The starting design is a 68-residue helical minibinder that rests against a MarR family transcriptional regulator for hemolysin, from Burkholderiales.

Target sequence: MKPADSLRMSVSTALVVVTRAMKQEADAALAGFNLSHSAAWPLVMIGRLGEGTRQGAVAEAVGIEGPSLVRLIDQLCAAGLVERKDDANDRRAKTLYLTKEGRLLRDDIEASLIQWRKRLFHGVSVDDLEACMRVFGSVADALGRPDLLGQLNRK

Starting design: QNLTPREQQEALDRAYAEMQRRGQEAQELAGTEDGEEAKERSDDAAFAYYRVRHAIDEQIEREEREAA

Predicted complex (target, then binder):
Amino acid sequence: MKPADSLRMSVSTALVVVTRAMKQEADAALAGFNLSHSAAWPLVMIGRLGEGTRQGAVAEAVGIEGPSLVRLIDQLCAAGLVERKDDANDRRAKTLYLTKEGRLLRDDIEASLIQWRKRLFHGVSVDDLEACMRVFGSVADALGRPDLLGQLNRK
Amino acid sequence: QNLTPREQQEALDRAYAEMQRRGQEAQELAGTEDGEEAKERSDDAAFAYYRVRHAIDEQIEREEREAA
């Protein structure tokens, strides 16, 4: 096997196994909040996308099916962390807002995730991170799915 | 609907204890066959705790408005 072919195989395999391990580590980083990454992520993403975002946009950004997101948002609303409002232009569409308590919890979660990412990427250069993002962009383009990185490019 | 301060504390303590128990169970079962179900139960218990806290905060705010 040629060296380039070996590297492509290694990268493809690493994406699967590293993603799984990172998700488990994110759960550990969030243990102080007693929420898994999957349960906390909609709260985080409402903050990152901006309050007033549509529920469908949050589902897309979180990477789950709409009905699964609806269940999580129902729980967040019942907990007093999120509010749903009707979109003024389409009453079937719901827009999402953080409550005061939701913003406080989101900010604490984001602070913990910042520290977790600092530990996780310790010793990784900015150049290497940028190279990773270039690789992910090239793969998304080859798949005909540049949208996969859309929210990450809004910097 | 309206709880006395003692009832509020009992509800918080019960929900907190359940949240802690399910959280520990989820960590013990992480990576096992039962791990995903345990994680879901842990999340459900945490949401139950936050719901109790929210309901109590709402009651206190309502009572403060009525006393003003």

Every structure and binding effect here is a model prediction, not an experimental finding.

Target residues are always labelled as such, and all others belong to the binder. Helix 1 reaches target Asn34 through Met19 and Gln20, while helix 2 supplies most of the interface. There, Lys39 forms a salt bridge with target Asp27, Asp43 hydrogen-bonds to target Ser36, and Asp44 to target Gln75. Ala46, Phe47 and Tyr50 cover a largely nonpolar patch that includes target Leu35, Leu76 and Leu105. Farther along, Arg51 and His54 lie against target Ala79, and Asp57 sits near the like-charged target Glu101. Each step alters the best design so far, called the parent, and is judged against it.

Looking at His54→Arg, the predicted binding verdict is unfavorable. Histidine rests on target Ala79 and Gly80, where a helix gives way to a loop. A compact ring may suit that spot better than a long, charged chain, but the variant cannot be placed reliably, so its contacts offer no explanation.

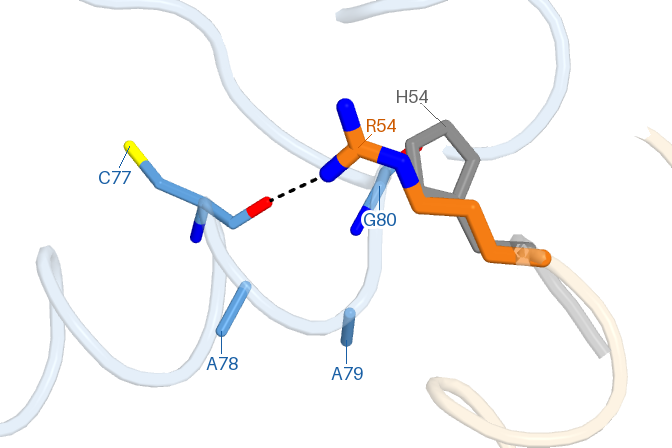
His54→Arg beside target Cys77 to Gly80, with the old side chain gray, the new one orange and target residues blue. Here and below, any dashes link polar atoms that lie close in one sampled model; the text counts only contacts that most of the models share.

All told, the Ala46→Phe variant is predicted to bind more strongly. Alanine touches target Asn34 and Leu35, whereas phenylalanine spans target Leu35 and Leu105, probably burying more nonpolar surface. Elsewhere, Arg53 gains a salt bridge with target Glu101, Asp57 is no longer close to that residue, and Asp44 loses its hydrogen bond. This variant becomes the parent.

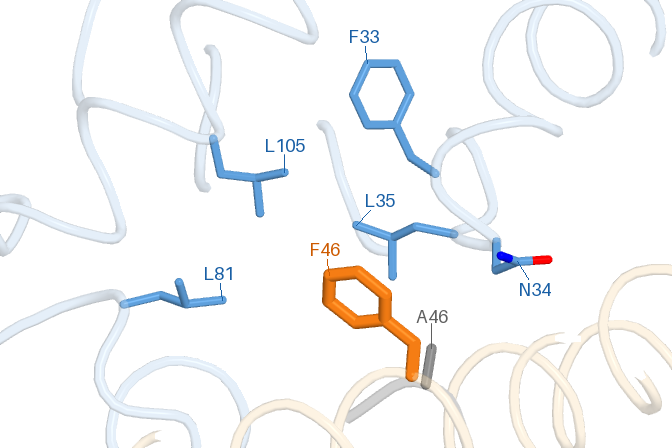
Ala46→Phe with target Asn34, Leu35, Leu81 and Leu105.

Against the parent, Phe46→Val loses on predicted affinity. Valine returns to alanine's partners, target Asn34 and Leu35, and gives up target Leu105. Tyr50 picks up that leucine and Asp44 regains its hydrogen bond, without making up the difference. Position 46 seems to need reach as well as hydrophobicity, and Phe46 stays.

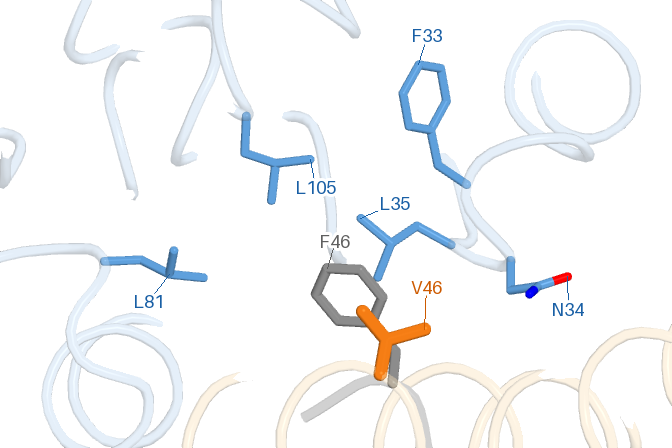
Phe46→Val with target Asn34, Leu35, Leu81 and Leu105.

Lys39→Glu/Arg53→Tyr comes out as a large regression in modelled binding. In the parent, these positions form salt bridges with target Asp27 and Glu101, respectively. The variant has no dependable bound structure, but removing both positive charges and placing an acid near target Asp27 is a plausible cause. Neither substitution can be blamed individually.

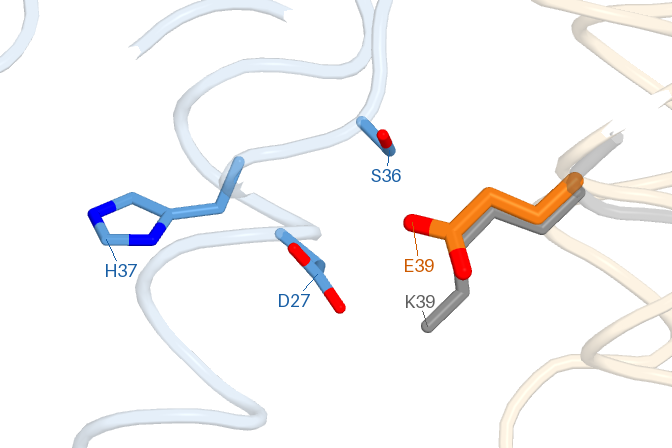
Lys39→Glu with target Asp27, Ser36 and His37.

For Gln20→Asn/Ser42→Met versus the parent, computed binding is far better. In the parent, Gln20 and Ser42 only graze target Asn34. Now Asn20 hydrogen-bonds to it, and Met42 lies along target Asn34, Leu35 and Ser36. A closer fit to this loop from both helices probably explains the gain, though this step cannot divide the credit. Both substitutions are carried forward.

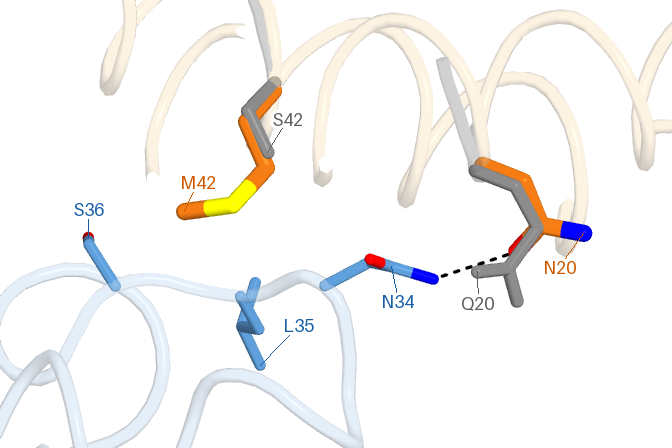
Gln20→Asn/Ser42→Met with target Asn34, Leu35 and Ser36.

When you put Glu40→Gln into the binder, predicted affinity holds. Although position 40 adjoins Lys39 on helix 2, neither side chain keeps a contact with the target, so removing the charge appears to matter little. The parent is retained.

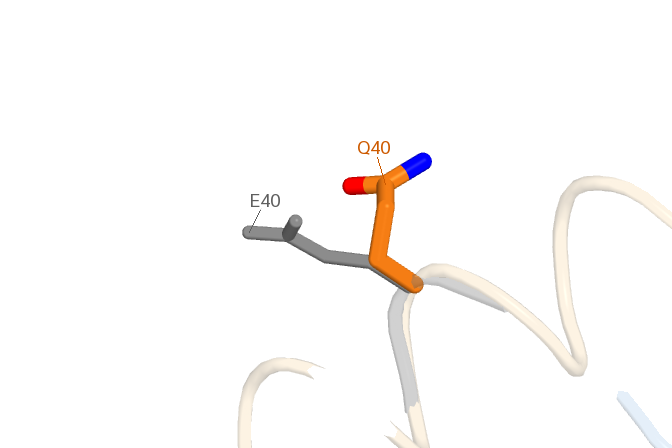
Glu40→Gln, with no target residue close enough to draw.

Looking at Tyr16→Lys, the modelled verdict is neutral. Trading an aromatic ring for a positive charge is a big chemical change, but neither residue engages the target from this spot on helix 1. Tyr16 stays.

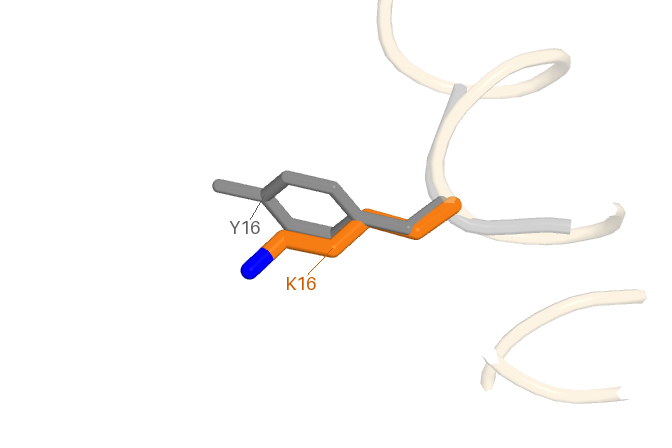
Tyr16→Lys, with no target residue nearby.

All told, the Met42→Phe variant is expected to bind more weakly. The ring keeps methionine's loop partners and adds target Ala31, while Lys39, Asp43 and Phe46 find new contacts. However, Met19 leaves target Asn34, Gln27 leaves target Ala31, and Asp43 loses its hydrogen bond to the backbone of target Ser36. The rigid ring may shift a fit that flexible methionine preserves, a reminder that new contacts can cost existing ones.

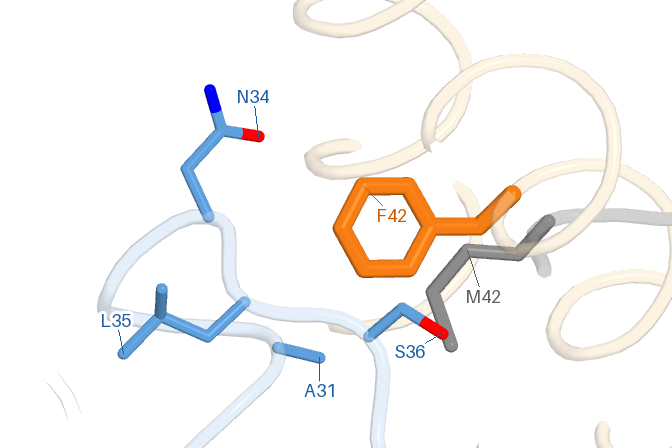
Met42→Phe with target Ala31, Asn34, Leu35 and Ser36.

Against the parent, Asn2→Asp ties on predicted affinity and is not kept. Position 2 lies in the binder's N-terminal loop and has no lasting target contact, with or without the negative charge.

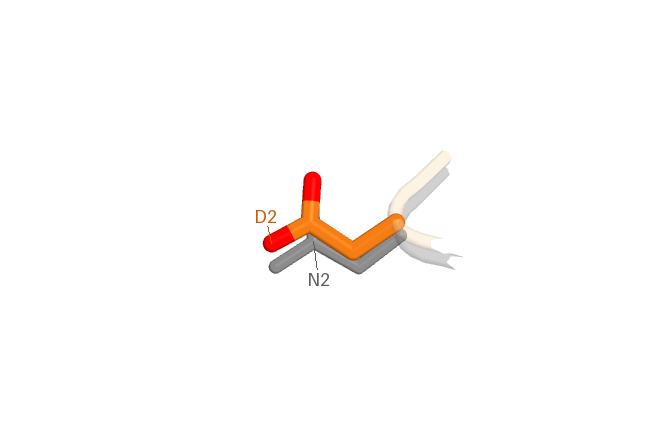
Asn2→Asp, with no target residue in range.

Tyr16→Lys/Asp57→Ser registers essentially no change in computed binding. Neither position holds on to the target before or after. Asp57 on helix 2 is near target Glu101 in the starting design but not in this parent, so there is probably little repulsion left to relieve.

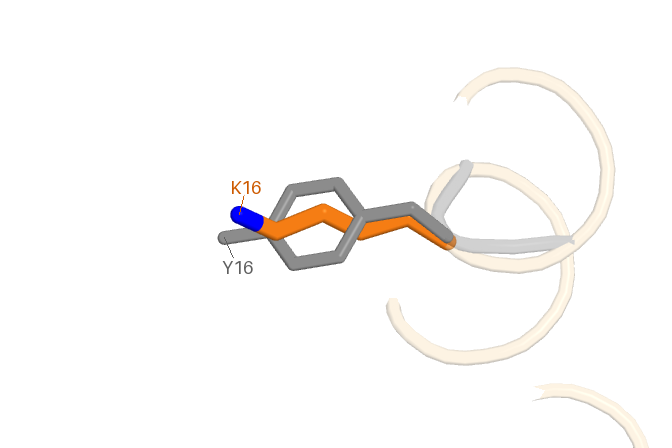
Tyr16→Lys, with no target residue near enough to show.

For Asp43→Ile versus the parent, predicted binding is far worse. Aspartate hydrogen-bonds to both the backbone and side chain of target Ser36 and nestles against target Ala39. The variant's placement is uncertain, but isoleucine's side chain can make neither bond, and it would likely leave polar groups on the loop without partners.

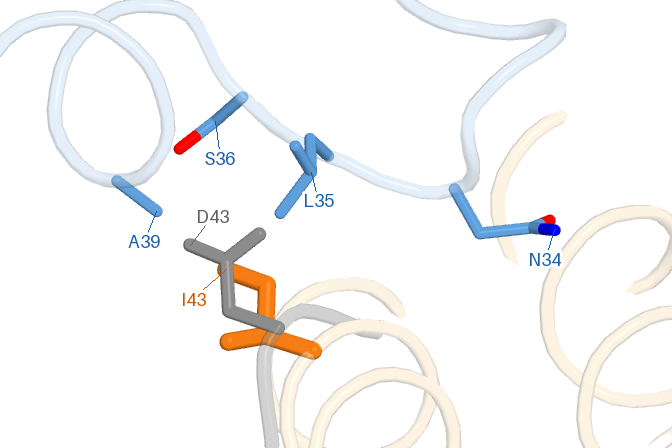
Asp43→Ile with target Asn34, Leu35, Ser36 and Ala39.

When you put Glu37→Ala into helix 2, modelled affinity stays about level. Alanine generally suits a helix, but like the glutamate it makes no persistent contact with the target, and the parent stands.

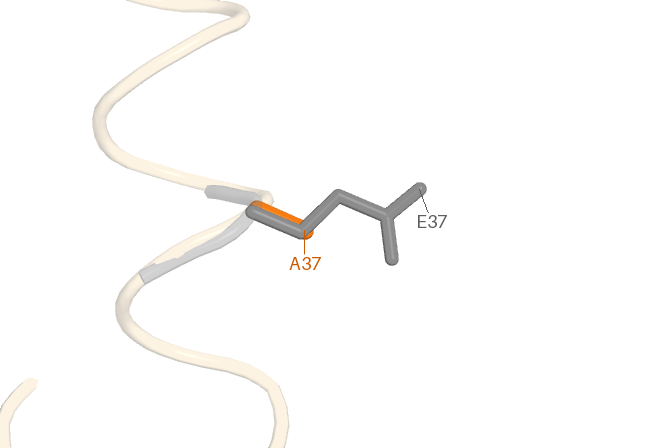
Glu37→Ala, with no target residue close by.

Looking at Asn2→Asp/Glu58→Lys, the predicted verdict is neutral. One substitution adds a charge in the N-terminal loop and the other reverses a charge on helix 2. Neither site has a steady partner on the target in either form, and the pair is set aside.

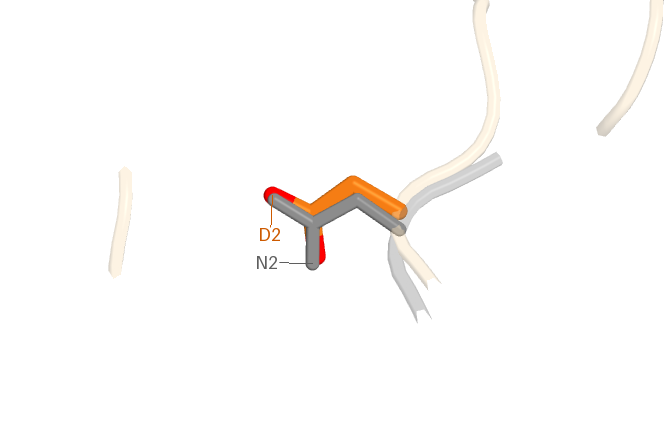
Asn2→Asp, with no target residue within drawing distance.

All told, the Met19→Glu variant binds more weakly in the model. Glutamate still lies against target Asn34, but Gln27, also on helix 1, loses its contact with target Ala31. A carboxylate is costly to shield from water, which may make it a poorer packing partner here than methionine.

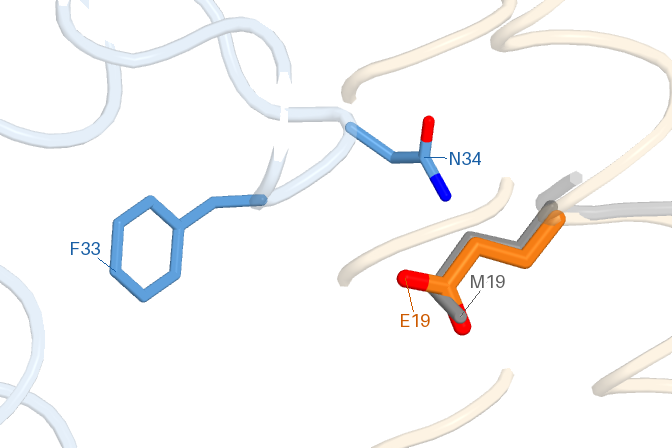
Met19→Glu with target Phe33 and Asn34.

Against the parent, Met42→Arg loses on computed affinity. Arginine keeps target Asn34 but lets go of target Leu35 and Ser36, while Gln27 parts from target Ala31 and Asp43 from target Ala39. Taken with the phenylalanine result, this suggests that position 42 favors a side chain that is both flexible and nonpolar.

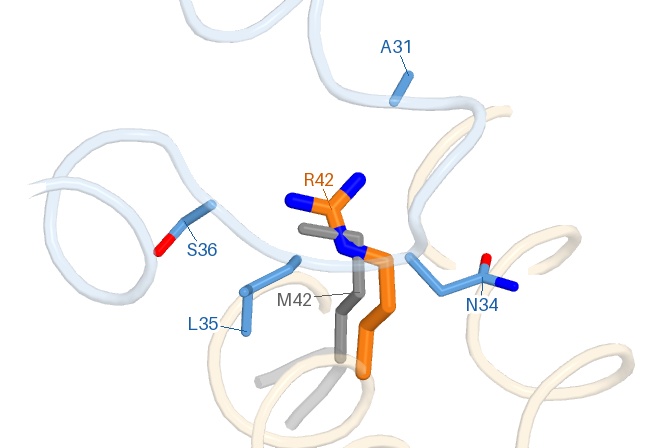
Met42→Arg with target Ala31, Asn34, Leu35 and Ser36.

Asn20→Val brings no appreciable change in predicted binding, and Asn20 stays. Valine only brushes target Asn34, so asparagine's hydrogen bond appears dispensable. That hints that Met42 matters more to the earlier paired gain, although a benefit from removing Gln20 cannot be excluded.

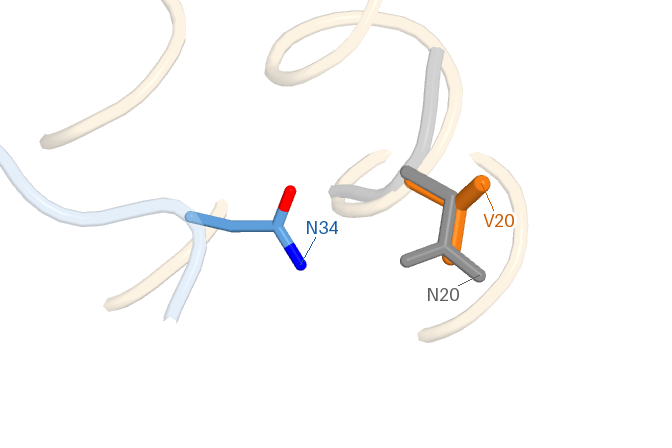
Asn20→Val with target Asn34.

For Tyr50→Val versus the parent, modelled binding is far worse. Both residues touch target Ala79 and Leu81, but only tyrosine extends to target Glu101. The broad ring probably covers this surface more fully, and valine is also less at home in a helix. The lost contact alone does not clearly explain so large a drop.

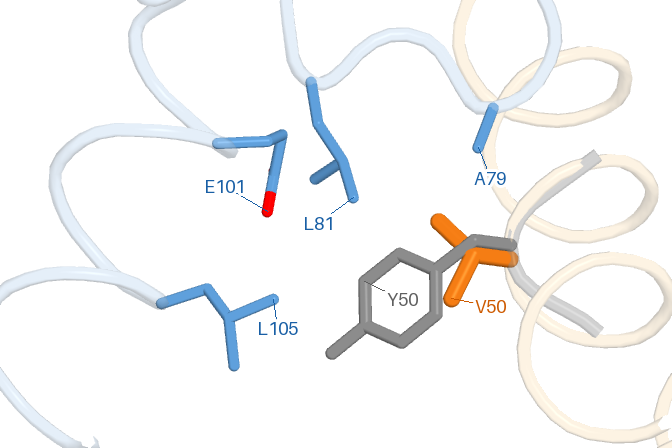
Tyr50→Val with target Ala79, Leu81, Glu101 and Leu105.

When you put Glu37→Ala/Glu40→Gln into the binder, expected affinity holds, as it does for each substitution alone. These helix 2 positions still make no stable target contact, and the parent is unchanged.

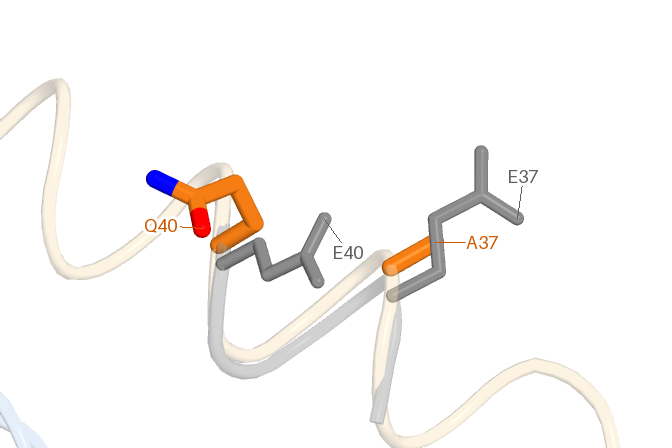
Glu37→Ala/Glu40→Gln, with no target residue close enough to draw.

The best design overall carries Gln20→Asn/Ser42→Met/Ala46→Phe. It is predicted to bind far better than the starting design, and its interface is modelled with confidence.

Final design: QNLTPREQQEALDRAYAEMNRRGQEAQELAGTEDGEEAKERMDDAFFAYYRVRHAIDEQIEREEREAA

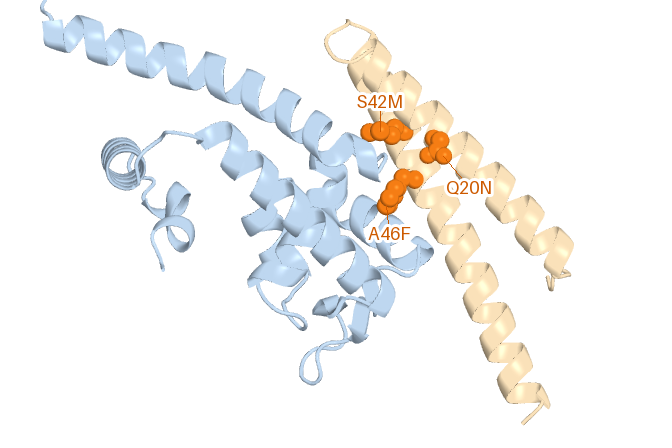
The whole final complex, with the target pale blue, the binder pale orange and the side chains that differ from the start as orange spheres.

For this target, the predictions favor a helix that lays substantial nonpolar side chains across the target's Asn34 to Ser36 loop and the neighboring leucines. That means flexible methionine at 42, an aromatic ring at 46 that reaches target Leu105, and tyrosine at 50 over target Ala79 and Leu81. Phe47 and Arg51 also belong to the interface, though no substitution tests them. At the edges, methionine is preferred to glutamate at 19, and histidine to arginine at 54.

The favored polar contacts are the hydrogen bonds from Asp43 to target Ser36 and, judged only as a pair, the salt bridges from Lys39 and Arg53 to target Asp27 and Glu101. Position 20 accepts either asparagine or valine. The predictions argue against small side chains at 46 or 50, a rigid ring or positive charge at 42, a hydrophobic replacement for Asp43, and giving up both salt bridges. The substitutions tried away from the interface, at 2, 16, 37, 40, 57 and 58, leave predicted affinity about where it is.